# Side chains at the interface of a minibinder and a Digitaria exilis protein

The starting design was a helical minibinder of 90 residues, sitting with its first two helices against a bifunctional inhibitor/plant lipid transfer protein/seed storage helical domain-containing protein from Digitaria exilis. Nothing here was measured; all structures and effects were predicted.

Target: MMTTRGFLQVLVFGLVFTMFTIDQTWGEPDCYREKALVREHCMESITRKGDYVRPSEACCHMVDQSDMTCICRNITLEDEKEISVAKFLWVAINCEKPVESGTECGSKYLYDAFL

Starting binder: NLVELINMMKQVFLQVLKKLKGKSPKADKLQKLVFQIDDKLVDAIFKKEESGEDDDEEVEEEFEEALEELMKEMEKVEKELEELVKEVNQ

Structure prediction before any mutation:
Amino acid sequence: MMTTRGFLQVLVFGLVFTMFTIDQTWGEPDCYREKALVREHCMESITRKGDYVRPSEACCHMVDQSDMTCICRNITLEDEKEISVAKFLWVAINCEKPVESGTECGSKYLYDAFL
Amino acid sequence: NLVELINMMKQVFLQVLKKLKGKSPKADKLQKLVFQIDDKLVDAIFKKEESGEDDDEEVEEEFEEALEELMKEMEKVEKELEELVKEVNQ
Repeated sequence: MMTTRGFLQVLVFGLVFTMFTIDQTWGEPDCYREKALVREHCMESITRKGDYVRPSEACCHMVDQSDMTCICRNITLEDEKEISVAKFLWVAINCEKPVESGTECGSKYLYDAFL
Repeated sequence: NLVELINMMKQVFLQVLKKLKGKSPKADKLQKLVFQIDDKLVDAIFKKEESGEDDDEEVEEEFEEALEELMKEMEKVEKELEELVKEVNQ
């Protein structure tokens, strides 16, 4: 009795996981494209080099179209060679789409490397 | 963890500075200080990473000292922000 139900549950889990894995892959935000577009249009304003420059209309348009929380989670140390997280957050604020307080944004290796 | 605290203070300070924007020219100075502190934090992190991830006590001590100095800078910004908020709310 239990063995037959166990086989059916394994089969159902396999099918459901396959379907949910596909959906979850689709459900996870595609931050890489949004990150690339925000970087392209906002680089002048988020670069570590030089003084802060106010975001352009094109930059704020990309910010408005993007999941900035997801982009924050995907900022790497390599990105921080060129991009200032402080300027990124300030750009989001000035584009009227502030990143929620407490969102992990940049410096991610510190959790893995130093703790 | 000082890095986490500095990053949280950075987010909070920028949100407060947004509300002060246009109400005091001192807000621009403080905004620049926050950017400079963040740059120094990232530079300290890269300096530690360039030394390798081996357990080097001298590298860890230098990193901790840099973080403590940055925390003192953030505390100074916090004080100036509190004074500016009081000034604006008069």

Binder helix 1 lay across target A86, L89, W90 and I93. Helix 2 shared that surface, then ran past the target's loop residue R48 toward its L77, E80 and K81. Each round made one or more replacements in the baseline, meaning the best design so far.

## The nonpolar faces of helices 1 and 2

Round 1 tried L14Y, at a helix 1 leucine that rested on target A86, L89 and W90. The predicted effect on binding was negative. The binder shifted, and the tyrosine met target A86 and F114, leaving L89 and W90. A larger ring with a polar tip probably fitted this patch less well.

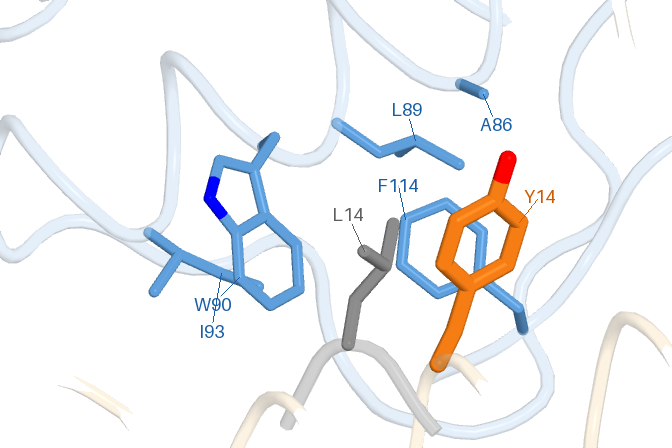
L14Y near target A86, L89, W90 and F114, with the old side chain gray, the new one orange and target residues blue. Here and below, any dashes link polar atoms that lie close in one sampled model; only those that persist from model to model count as bonds in the text.

Round 2 made I45L in helix 2, where isoleucine touched target Y109 and L110. Against the baseline, this was predicted to leave binding about unchanged, and it was not kept. Leucine reached target L77, S107 and Y109, apparently an even trade between similar nonpolar side chains.

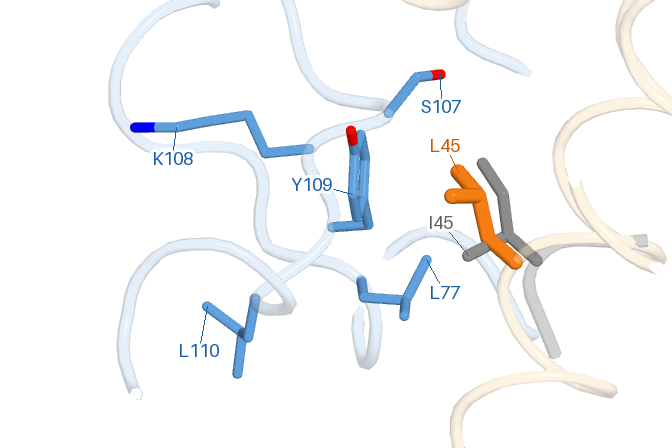
I45L beside target L77, S107, Y109 and L110.

Round 3 tested Q11Y/F35Y. Binder Q11, in helix 1, hydrogen-bonded to the backbone of target G102 and T103, while F35, in helix 2, sat among target Y52, A86, K87 and W90. This sequence was predicted to bind far more loosely. No reliable placement emerged, so lost hydrogen bonds and a crowded tyrosine hydroxyl were both only possible causes.

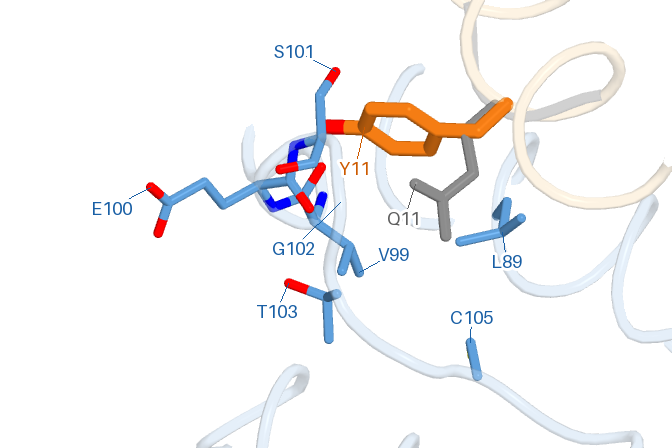
Q11Y laid onto the earlier pose, near target L89, G102 and T103.

## Around target R48 and W90

Round 4 tried D39Q. This helix 2 aspartate formed a salt bridge with target R48 and also hydrogen-bonded to it through the binder's backbone. According to the prediction, the variant bound far worse than the baseline. Its position on the target was uncertain. Glutamine removed the charge and added a carbon, perhaps leaving its amide badly placed for the arginine.

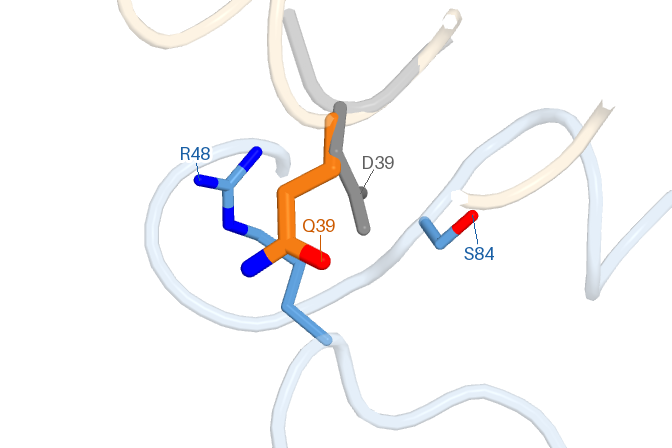
D39Q with target R48 and S84.

Round 5 combined E4A/Q31F. Binder E4, early in helix 1, grazed target Y111, and Q31, in helix 2, leaned on target W90. With this pair, computed binding came out weaker than for the baseline. Alanine contacted target Y111 and phenylalanine stayed on W90, but the pose moved and binder K18 lost its salt bridge to target E96. Neither replacement could be blamed separately.

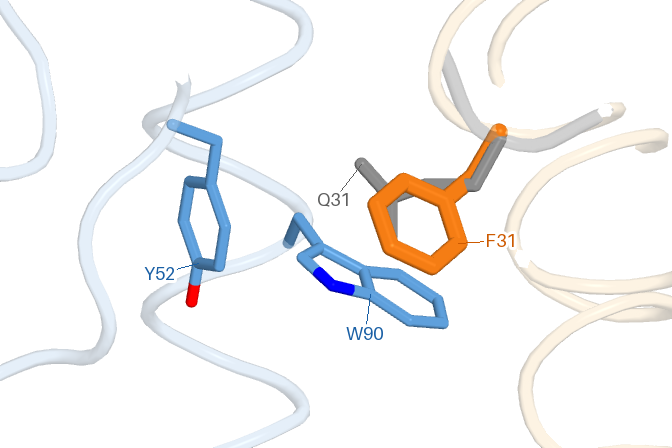
Q31F near target Y52 and W90, with the old binder laid onto the new pose.

Round 6 made D39N/E49V in helix 2, changing the aspartate paired with target R48 and a glutamate that skimmed target Y109 and F114. The predicted effect on binding was positive, and the pair became part of the baseline.

Binder N39 gave up the salt bridge but kept its backbone hydrogen bond, lay against target R48, and hydrogen-bonded to both that residue's side chain and its backbone. Binder V49 hardly reached target L77. Asparagine, about as long as aspartate, may have positioned its amide in a way glutamine could not, though the valine could also have contributed.

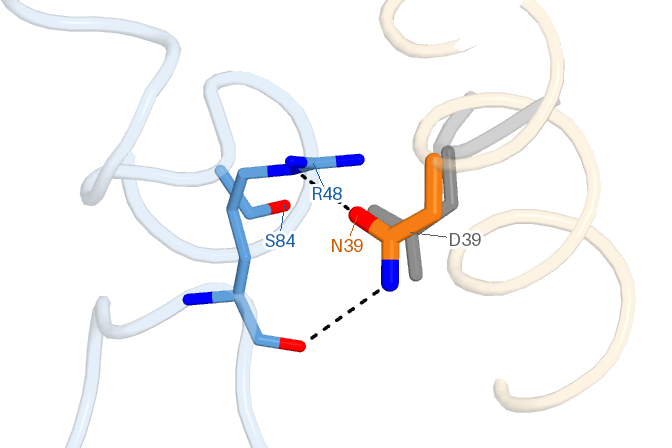
D39N with target R48 and S84.

Round 7 introduced V42P, at a helix 2 valine lying against target R48 and E80. Against the new baseline, it was predicted to make a poorer binder. Proline kept the contact with target E80 but lost R48. Lacking a backbone amide hydrogen, it probably also strained the helix.

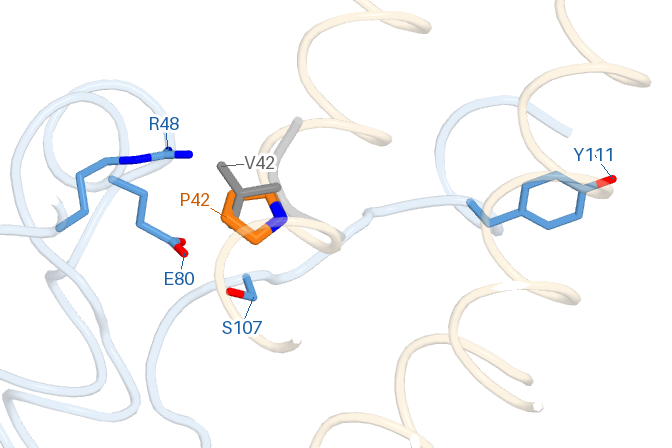
V42P near target R48 and E80.

Round 8 tried K18Y in helix 1, where lysine now rested on target I93. The sequence containing it was predicted to bind with much the same tightness and was not carried forward. Tyrosine spread over target W90, I93 and N94, while binder V42 lost touch with target R48, possibly offsetting the broader contact.

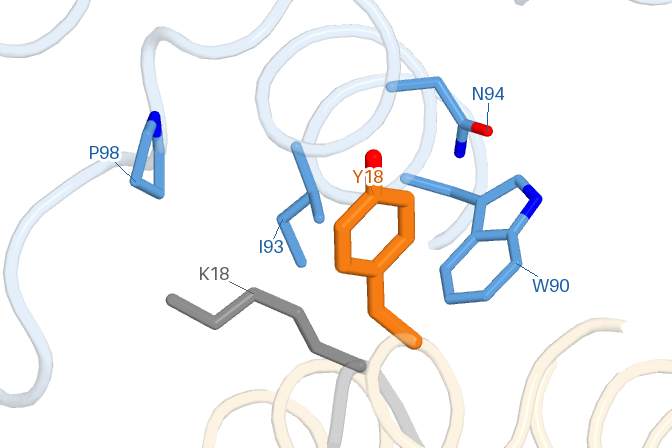
K18Y beside target W90, I93 and N94.

Round 9 tested K10H/L17Q in helix 1. The lysine touched target A86, and the leucine target W90. According to the prediction, this variant bound far worse than the baseline. In a shifted pose, histidine met target W90 and I93, glutamine found no lasting partner, and binder Q11 lost its hydrogen bonds to the target backbone. Removing nonpolar cover from the tryptophan may have mattered, but the replacements were not separated.

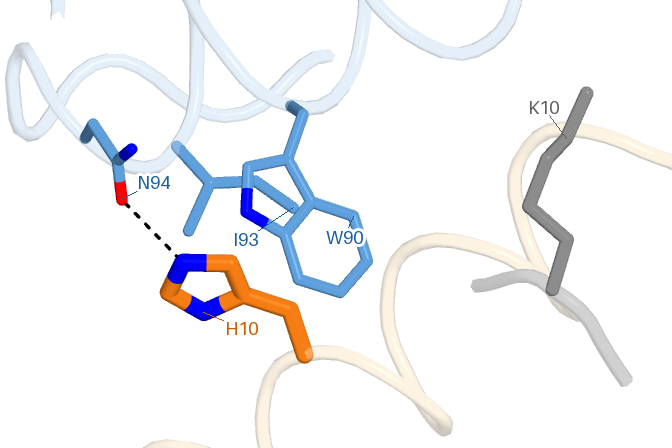
K10H near target W90, I93 and N94, with the old binder laid onto the new pose.

## Helix 2 and the outlying positions

Round 10 paired E4D/L41F. Binder E4 only brushed target D112, and L41, in helix 2, had no consistent target contact. Modelled binding came out weaker than for the baseline. Aspartate grazed target Y111 and phenylalanine still had no steady partner, so the contacts did not explain the loss.

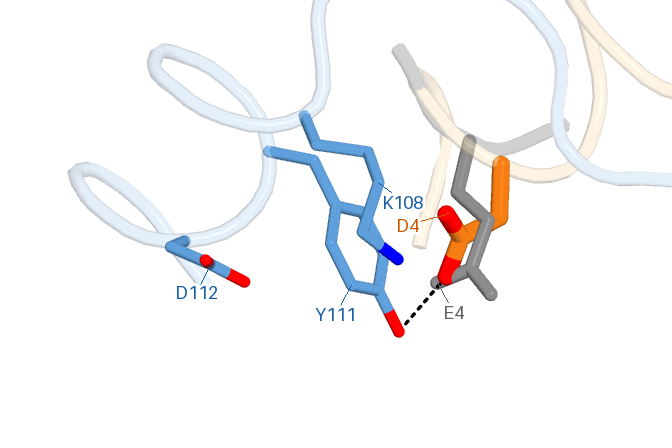
E4D near target K108, Y111 and D112.

Round 11 made I45R/V49A in helix 2, where the isoleucine now lay against target L77 and the valine just reached it. The predicted effect was strongly negative. This was despite arginine forming a salt bridge with target E80 and a backbone hydrogen bond to target Y109, which both new residues touched. Taking a charged group partly out of water may have cost more than these contacts repaid, although the alanine's share was unknown.

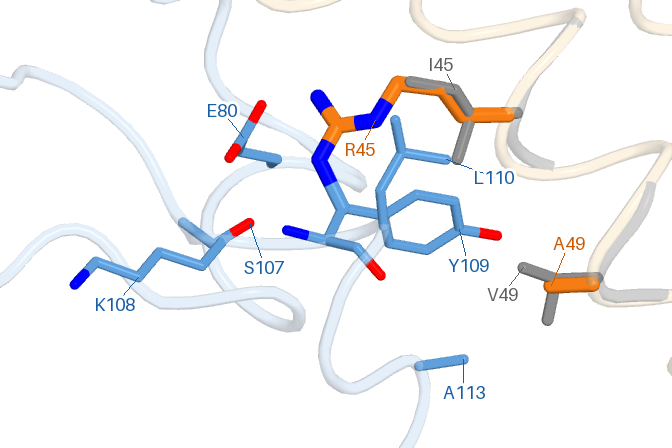
I45R/V49A near target E80 and Y109, with the old binder laid onto the new pose.

Round 12 tried F35I, replacing the ring nestled among target Y52, A86, K87 and W90. It was predicted to leave a poorer binder than the baseline. Isoleucine held on to target A86 and K87 but missed both aromatic residues, suggesting that the site needed reach and a flat face as well as hydrophobicity.

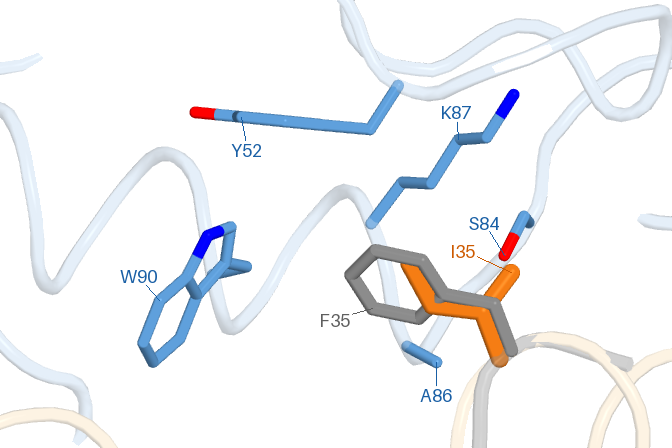
F35I among target Y52, A86, K87 and W90.

Round 13 combined N1D/F35E, changing the binder's first residue, which skimmed target D112, and the same ring between target Y52 and W90. This sequence was expected to bind far more loosely. It had no dependable pose. A carboxylate in a largely nonpolar site seemed the likelier cause, though it was not tested alone.

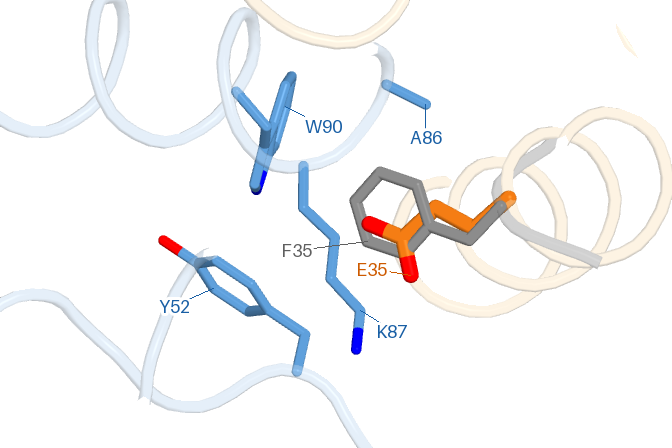
F35E laid onto the earlier pose, among target Y52, A86, K87 and W90.

Round 14 made E69K in helix 3, at a position without regular target contact. According to the prediction, it bound about as well as the baseline, which stayed in place. Lysine found no partner either, so the charge reversal was probably too remote to matter.

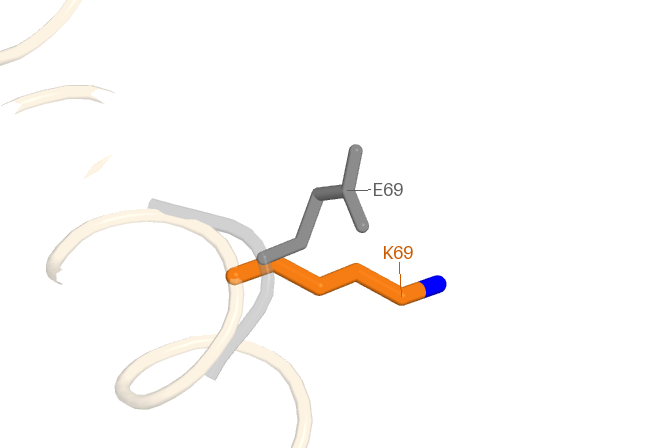
E69K, with no target residue near enough to draw.

Round 15 tried N39P, at the asparagine hydrogen-bonded to the side chain and backbone of target R48. Computed binding came out far weaker than for the baseline. The binder could not be placed with confidence. Proline had no side-chain amide to offer and probably distorted helix 2 as well.

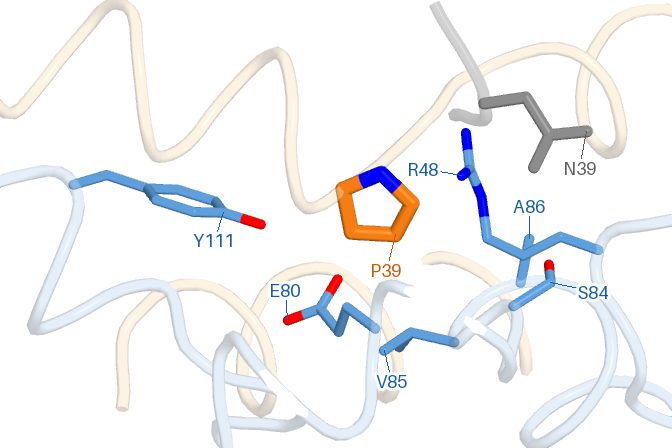
N39P laid onto the earlier pose, near target R48, E80 and S84.

Round 16 tested F35M, again at the ring touching target Y52, A86, K87 and W90. The predicted effect was large and negative. Methionine reached all the same residues, so its partners alone did not explain the result. A flexible chain may have been a poor substitute for a rigid ring between aromatic neighbours.

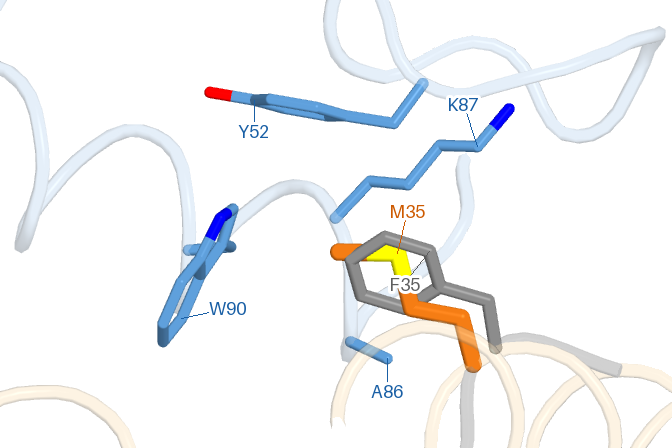
F35M among target Y52, A86, K87 and W90.

## Helix 1 and the target's C-terminal stretch

Round 17 made E4F, where glutamate made only glancing contact with target D112. It was predicted to leave binding about unchanged and was not adopted. Phenylalanine did not settle on the target, so its extra nonpolar surface apparently went unused.

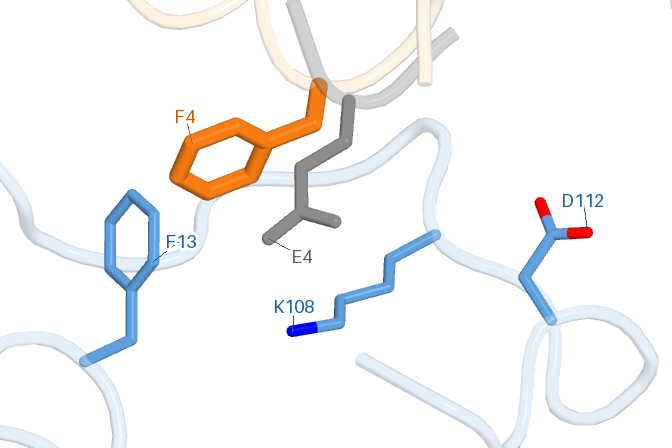
E4F near target F13, K108 and D112.

Round 18 paired Q11I/F35Y, changing the glutamine bonded to the backbone of target G102 and T103 and the ring between target Y52 and W90. The sequence was predicted to bind far more loosely. As in round 3, no trustworthy pose emerged. The shared F35Y was a suspect, but both variants also removed binder Q11, leaving the cause unresolved.

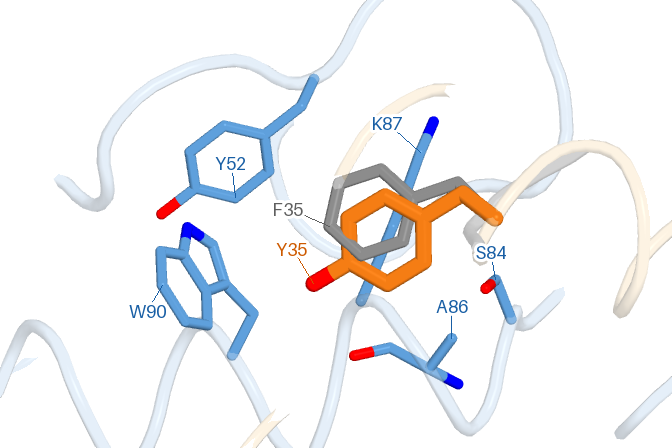
F35Y laid onto the earlier pose, among target Y52, A86, K87 and W90.

Round 19 tried K10E, at the helix 1 lysine resting on target A86. According to the prediction, this variant bound better than the baseline, and it was kept. Glutamate formed a salt bridge with target K108, and the pose shifted. Binder N7 gained a hydrogen bond to that lysine, binder M8 met target Y111, and binder Q11 left target G102 and T103 for the backbone of Y109. Swapping a positive charge for a negative one plausibly drew helix 1 toward this target strand.

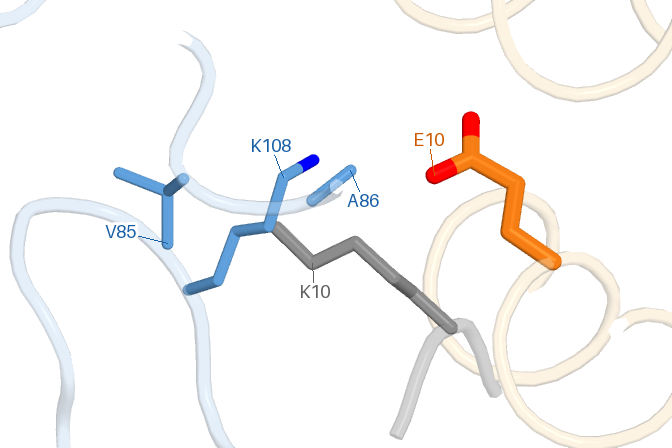
K10E with target V85, A86 and K108.

## The interface as a whole

The best design overall carried K10E/D39N/E49V. It was predicted to bind better than the start, with a confidently modelled interface.

Final binder: NLVELINMMEQVFLQVLKKLKGKSPKADKLQKLVFQIDNKLVDAIFKKVESGEDDDEEVEEEFEEALEELMKEMEKVEKELEELVKEVNQ

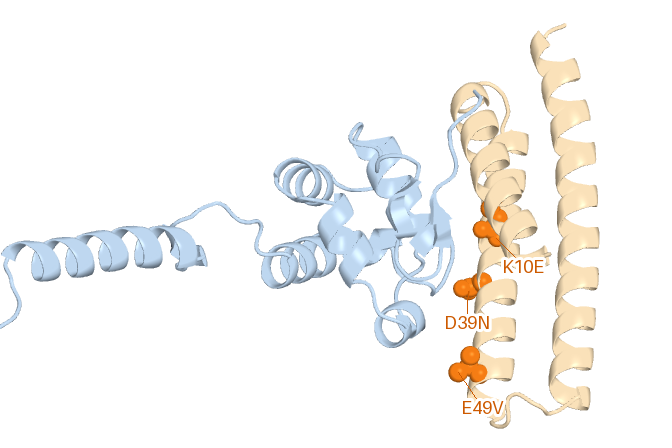
The final complex, with the target pale blue, the binder pale orange and the side chains of K10E/D39N/E49V as orange spheres.

The predictions favored phenylalanine at binder position 35, among target Y52, A86, K87 and W90; neither isoleucine nor methionine could stand in for it. Beside target W90, they preferred leucine to tyrosine at binder position 14.

At target R48, they favored a short polar side chain at binder position 39, with asparagine doing best when accompanied by V49. Binder V42 and a salt bridge from binder D43 completed that site, and binder F46 covered target E80 and K81. At target K108 they favored an acid at binder position 10, supported by binder N7 and D38, with binder Q11 hydrogen-bonding to the nearby target backbone.

Leucine at binder position 45, tyrosine at 18, phenylalanine at 4 and lysine at 69 were tolerated without predicted gain. The predictions argued against proline at binder positions 39 and 42 and against glutamine at 39. Less certainly, since these came only in pairs, they also argued against tyrosine or glutamate at 35, arginine at 45, and giving up the binder's Q11 or L17.